Researcher: The target is a bacterial nuclease, with the sequence: MTLKNTYIYNAFVHKVVDGDTFDVTIDLGFSVTSFQRIRLYGIDAYETSLRRGTTPEEKEKGLAAKHLLQERLEGKNVVLETIQDKQGKYGRYLANVYIDGESVADILTKHAFVKQ

The starting nanobody, numbered sequentially along its chain, is: QVQLQESGGGLVQAGGSLRLSCAASGRTDSINIMGWFRQAPGKEREFVTAIFLSNGYANYADSVKGRFTISRDNAKNTAYLQMNSLKPEDTAVYYCAGLRFGVVYSSSGYDYWGQGTQVTVSS

Modeller: All structures and binding effects here are computed rather than measured.

Researcher: The first step edits the binder's CDR2, N to P at position 55. Does this variant retain less affinity than the starting design?

Modeller: Yes, it is predicted to retain less. N55 hydrogen-bonds to target H14, whereas the proline variant cannot be placed reliably. Proline lacks a polar side chain and constrains the backbone, and either could matter. The start remains the baseline.

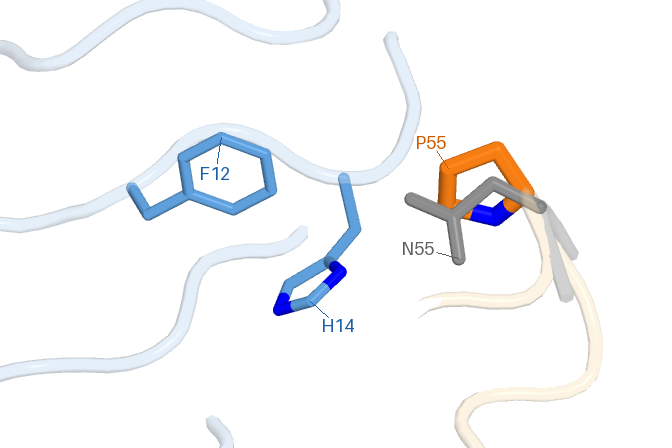
N to P at position 55, with the old side chain gray, the new one orange, and target F12 and H14 blue. These views use one predicted model apiece and draw its polar contacts as dashes; a bond that most other predictions lack is treated as absent in the text.

Researcher: Does Y to H at position 57, also in CDR2, weaken or strengthen the grip?

Modeller: It weakens the predicted grip, so Y57 stays. Tyrosine rests against target F12. Histidine's smaller, more polar ring may suit that neighbor less, though its position is uncertain.

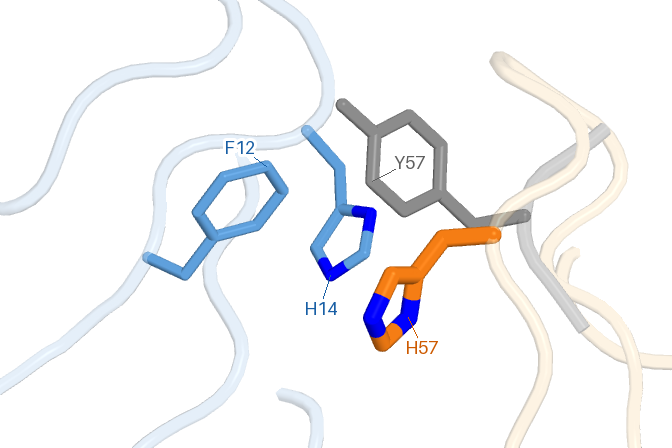
Y to H at position 57, with target F12 and H14.

Researcher: Do F to Q at position 52 in CDR2 and F to Y at position 101 in CDR3 make the binder stickier?

Modeller: No, less sticky in the model, and both are dropped. Binder F52 touches target H14, T25 and F35, while binder F101 lies against target F35, Q36 and R37. The variant has no dependable bound structure, and neither edit can be blamed individually.

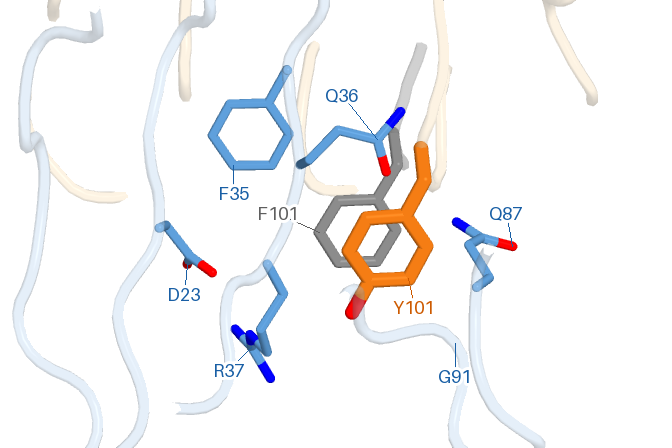
F to Y at position 101, with target D23, F35, Q36, R37, Q87 and G91.

Researcher: With R to K at position 100 in CDR3, is less affinity retained?

Modeller: No, it is predicted to hold far more, and becomes the baseline. Both positively charged residues only graze target F35. Binder V104 gains a contact with that ring, so the loop may settle differently, but the contacts hardly explain so large a gain.

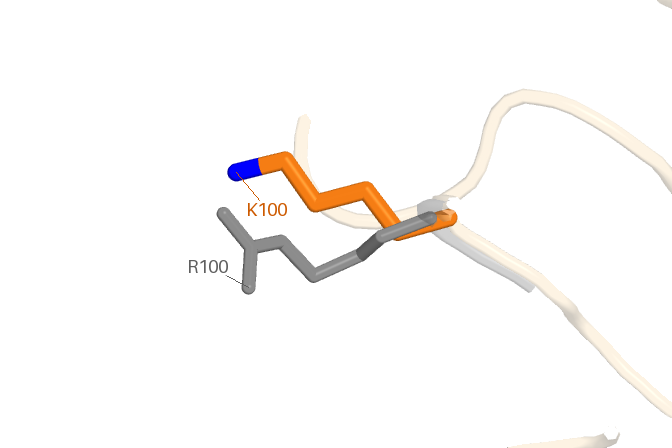
R to K at position 100, with no target residue near enough to draw.

Researcher: What do F to Y at position 52 and G to K at position 102 in CDR3 do to the grip?

Modeller: They greatly weaken the computed grip, and neither is kept. Binder G102 makes a backbone-to-backbone hydrogen bond with F35, on a target strand. Lysine might disrupt that pairing, or tyrosine's hydroxyl might crowd target H14, T25 and F35, but the new arrangement is unresolved.

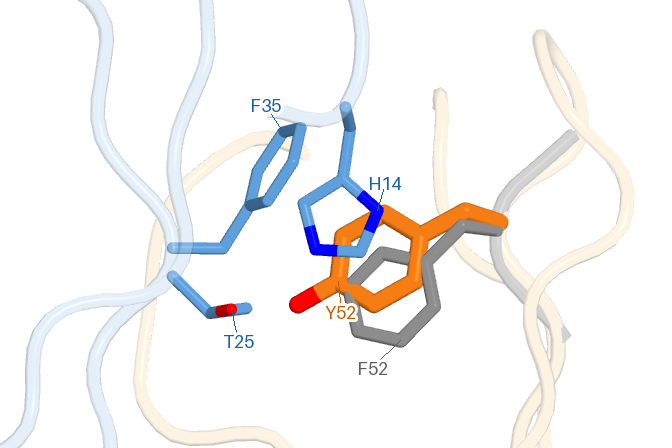
F to Y at position 52, overlaid on the earlier pose, with target H14, T25 and F35.

Researcher: Does V to K at position 104 in CDR3 make it stickier?

Modeller: No, far less sticky by prediction, so V104 stays. It bonds backbone to backbone with target T33 and nestles against T33, S34 and F35. Lysine yields no trustworthy placement; a long, charged chain probably fits worse than compact, strand-favoring valine.

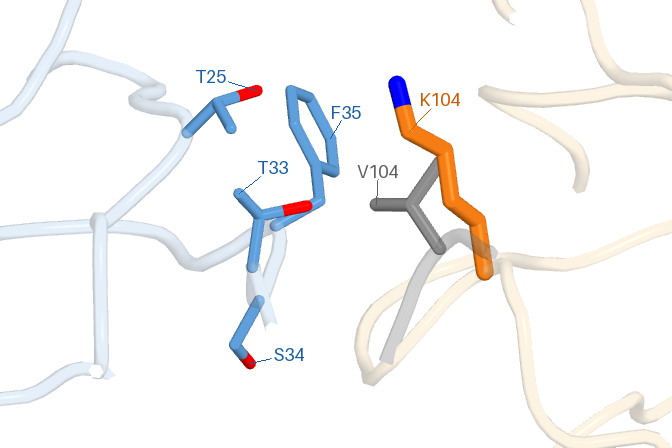
V to K at position 104, with target T25, T33, S34 and F35.

Researcher: Does combining I to K at position 33 in CDR1 with G to A at position 102 leave less affinity?

Modeller: Yes, far less is predicted, and the baseline stands. Both original residues engage target F35, isoleucine through nonpolar contact and glycine through its backbone. With the variant's docking uncertain, either edit could be responsible.

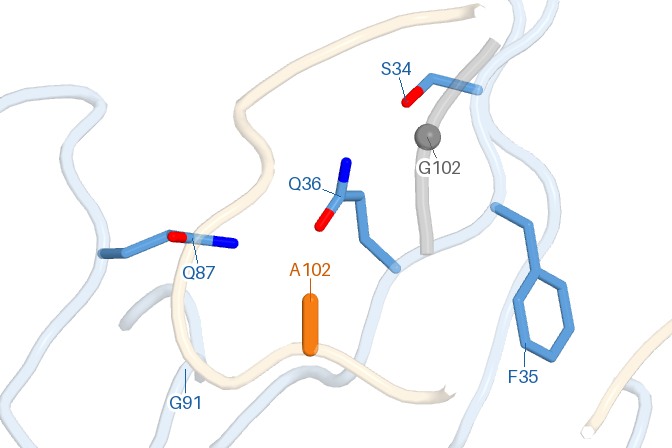
G to A at position 102, overlaid on the earlier pose, with target S34, F35, Q36, Q87 and G91.

Researcher: Does N to H at position 55 loosen or tighten the grip?

Modeller: It loosens the modelled grip sharply and is discarded. In this baseline, N55 sits against target H14 and hydrogen-bonds to it, including to its backbone. Histidine's contacts are unclear, but its ring may be too bulky to reproduce that geometry.

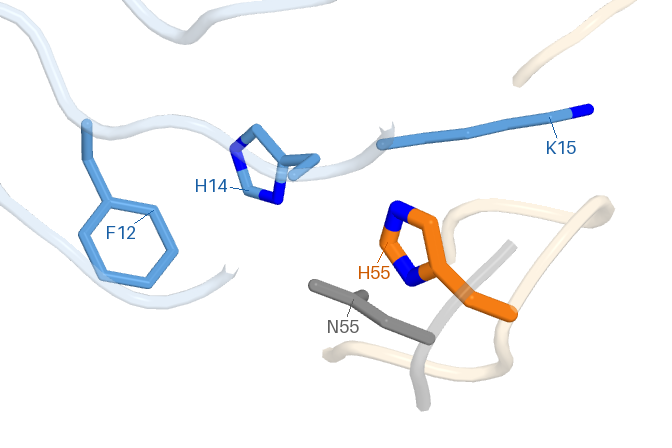
N to H at position 55, with target F12, H14 and K15.

Researcher: Is the binder stickier with F to Q at position 101?

Modeller: No, it is computed to be far less sticky, so F101 remains. No convincing complex emerges. Flexible, polar glutamine presumably cannot replace the broad ring lying across target F35, Q36 and R37.

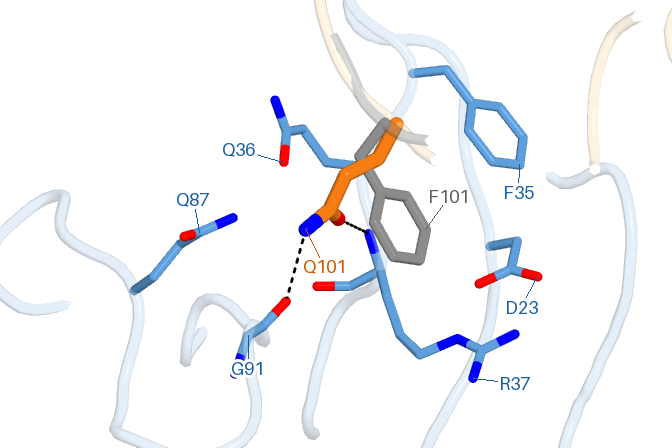
F to Q at position 101, with target D23, F35, Q36, R37, Q87 and G91.

Researcher: Does G to A at position 102, by itself, retain less affinity than the baseline?

Modeller: Yes, far less in the prediction, and glycine stays. Adding just a methyl group leaves the binding geometry in doubt. The backbone bond to target F35 may require a close approach or conformation that only glycine readily allows.

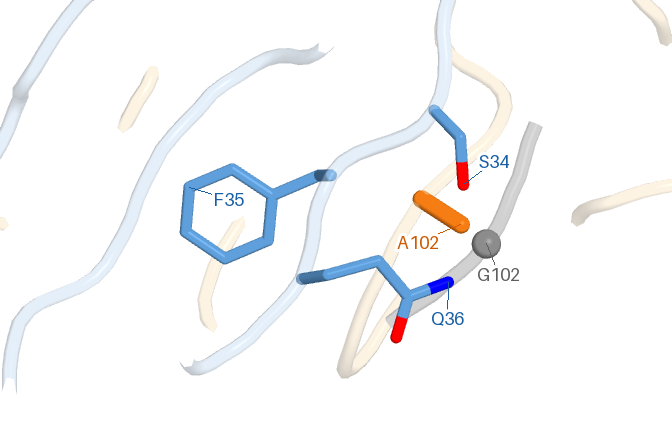
G to A at position 102, overlaid on the earlier pose, with target S34, F35 and Q36.

Researcher: Do F to S at position 52 and V to S at position 103 in CDR3 weaken or strengthen the grip?

Modeller: They weaken the predicted grip greatly and are set aside. Binder V103 meets target V32, and binder F52 covers target H14, T25 and F35. Serines offer less nonpolar surface at both sites, a plausible cause, though this step neither locates them reliably nor separates their effects.

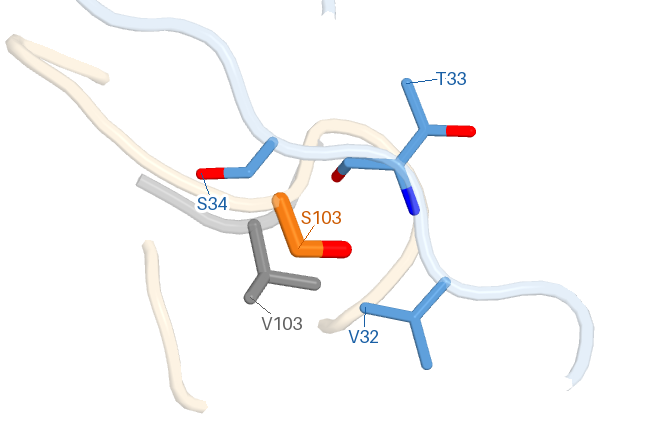
V to S at position 103, overlaid on the earlier pose, with target V32, T33 and S34.

Researcher: Do Y to H at position 57 and G to N at position 102 make it stickier?

Modeller: No, far less sticky as modelled, so neither carries forward. The baseline has Y57 against target F12 and H14, and G102 bonded to target F35; the variant has no clear placement. Edits at each position have already hurt alone, so both may contribute.

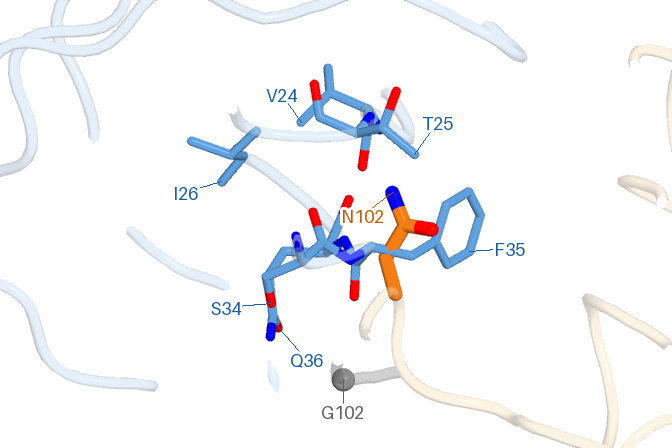
G to N at position 102, overlaid on the earlier pose, with target V24, T25, I26, S34, F35 and Q36.

Researcher: Does V to P at position 103 leave less affinity?

Modeller: Yes, far less is expected, and valine stays. It touches target V32 and lies between the binder residues that pair with the target's backbone. Proline may distort this stretch, although its own contacts are undetermined.

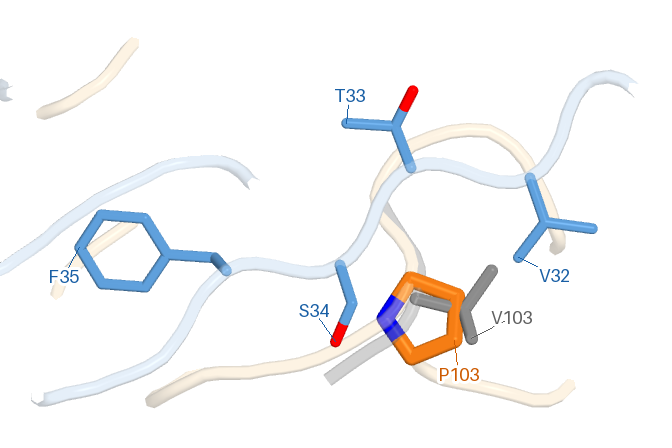
V to P at position 103, overlaid on the earlier pose, with target V32, T33, S34 and F35.

Researcher: Is the grip weaker or stronger with N to R at position 32 in CDR1?

Modeller: Much weaker, by computation, so N32 is retained. It leans on target F35. Arginine gives no credible docking; it may be too large here, or repelled by nearby target R37.

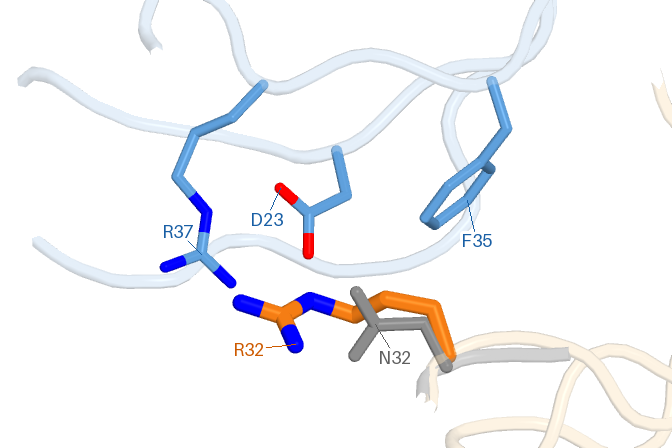
N to R at position 32, overlaid on the earlier pose, with target D23, F35 and R37.

Researcher: Does F to I at position 52 make the binder stickier?

Modeller: Yes, it is predicted to be stickier, and I52 joins K100 in the baseline. Isoleucine keeps the contacts with target H14 and F35 while losing T25. A smaller, branched hydrophobic side chain may fit more comfortably against those rings.

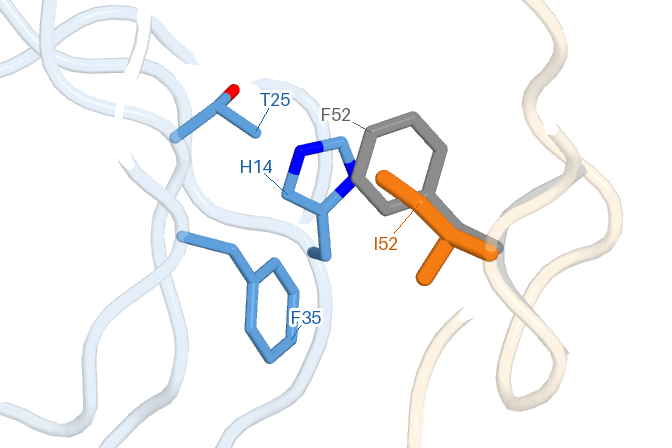
F to I at position 52, with target H14, T25 and F35.

Researcher: With I to A at position 33 and F to W at position 101, is less affinity retained?

Modeller: Yes, the model expects far less, and both are dropped. Both original side chains touch target F35. Alanine could leave a gap and tryptophan could overcrowd the site, but the structure is too uncertain to tell.

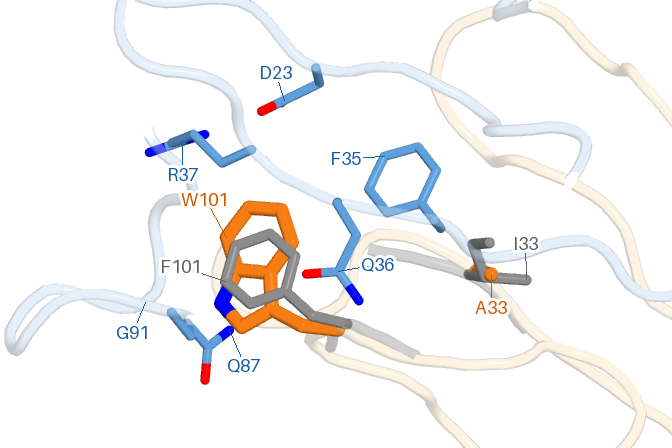
F to W at position 101 and I to A at position 33, with target D23, F35, Q36, R37, Q87 and G91.

Researcher: Does N to Q at position 55 weaken or strengthen the grip?

Modeller: It greatly weakens the computed grip, leaving the baseline unchanged. Glutamine keeps the amide, yet no reliable complex results. Its extra methylene may spoil the hydrogen bond and close fit that asparagine has with target H14.

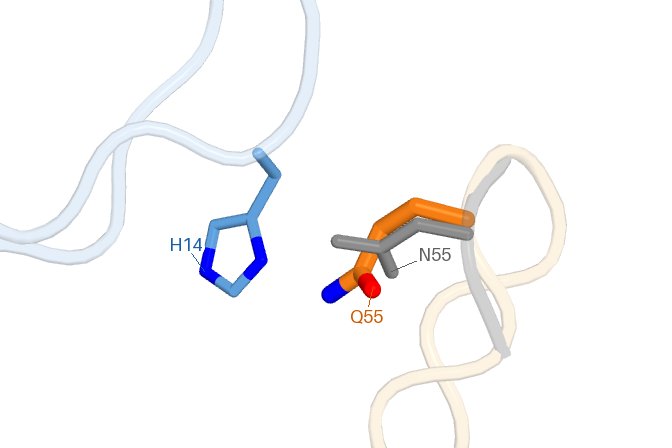
N to Q at position 55, overlaid on the earlier pose, with target H14.

Researcher: Do I to V at position 52 and N to D at position 55 make it stickier?

Modeller: Yes, stickier by prediction, and both enter the baseline. Valine still touches target H14 and F35. Aspartate, similar in size to asparagine, preserves the contact and hydrogen bond with target H14, and binder Y57 regains contact with target F12. The smaller hydrophobe or the negative charge might help, but neither is isolated.

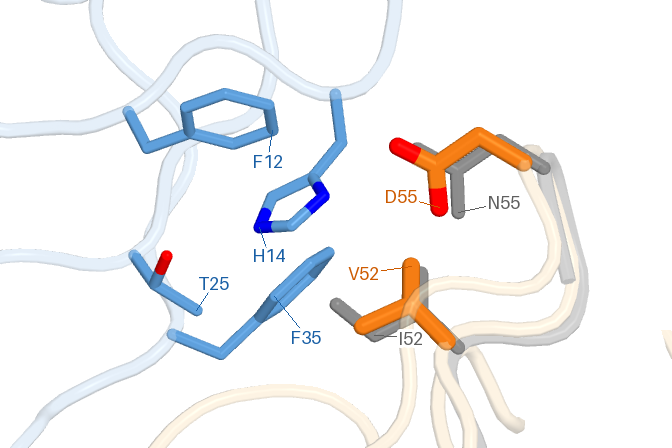
I to V at position 52 and N to D at position 55, with target F12, H14, T25 and F35.

Researcher: Which design is best overall?

Modeller: The one carrying V52, D55 and K100: QVQLQESGGGLVQAGGSLRLSCAASGRTDSINIMGWFRQAPGKEREFVTAIVLSDGYANYADSVKGRFTISRDNAKNTAYLQMNSLKPEDTAVYYCAGLKFGVVYSSSGYDYWGQGTQVTVSS

It is predicted to bind far better than the start, with moderate confidence in its interface.

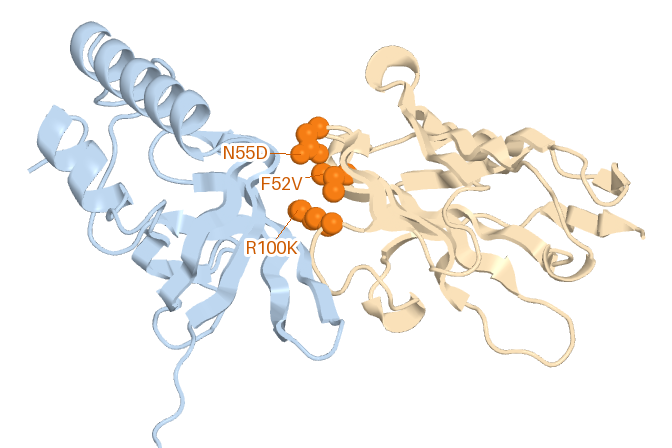
The final complex, with the target pale blue, the binder pale orange, and side chains that differ from the start as orange spheres.

Researcher: What does this target want from a binder?

Modeller: The predictions favor a CDR3 that pairs with the target's strand, binder G102 with target F35 and binder V104 with target T33. Alongside, binder V103 meets target V32, and binder Y105 touches target T33. Binder N32, hydrophobic I33 and aromatic F101 surround target F35, and lysine is preferred to arginine at position 100.

In CDR2, they favor a branched hydrophobic residue at 52, a short hydrogen-bonding residue at 55 facing target H14, and tyrosine at 57 against target F12 and H14. They argue against any side chain at binder position 102, proline at 55 or 103, larger residues at 55, histidine at 57, glutamine at 101, and long positive side chains at 32 or 104.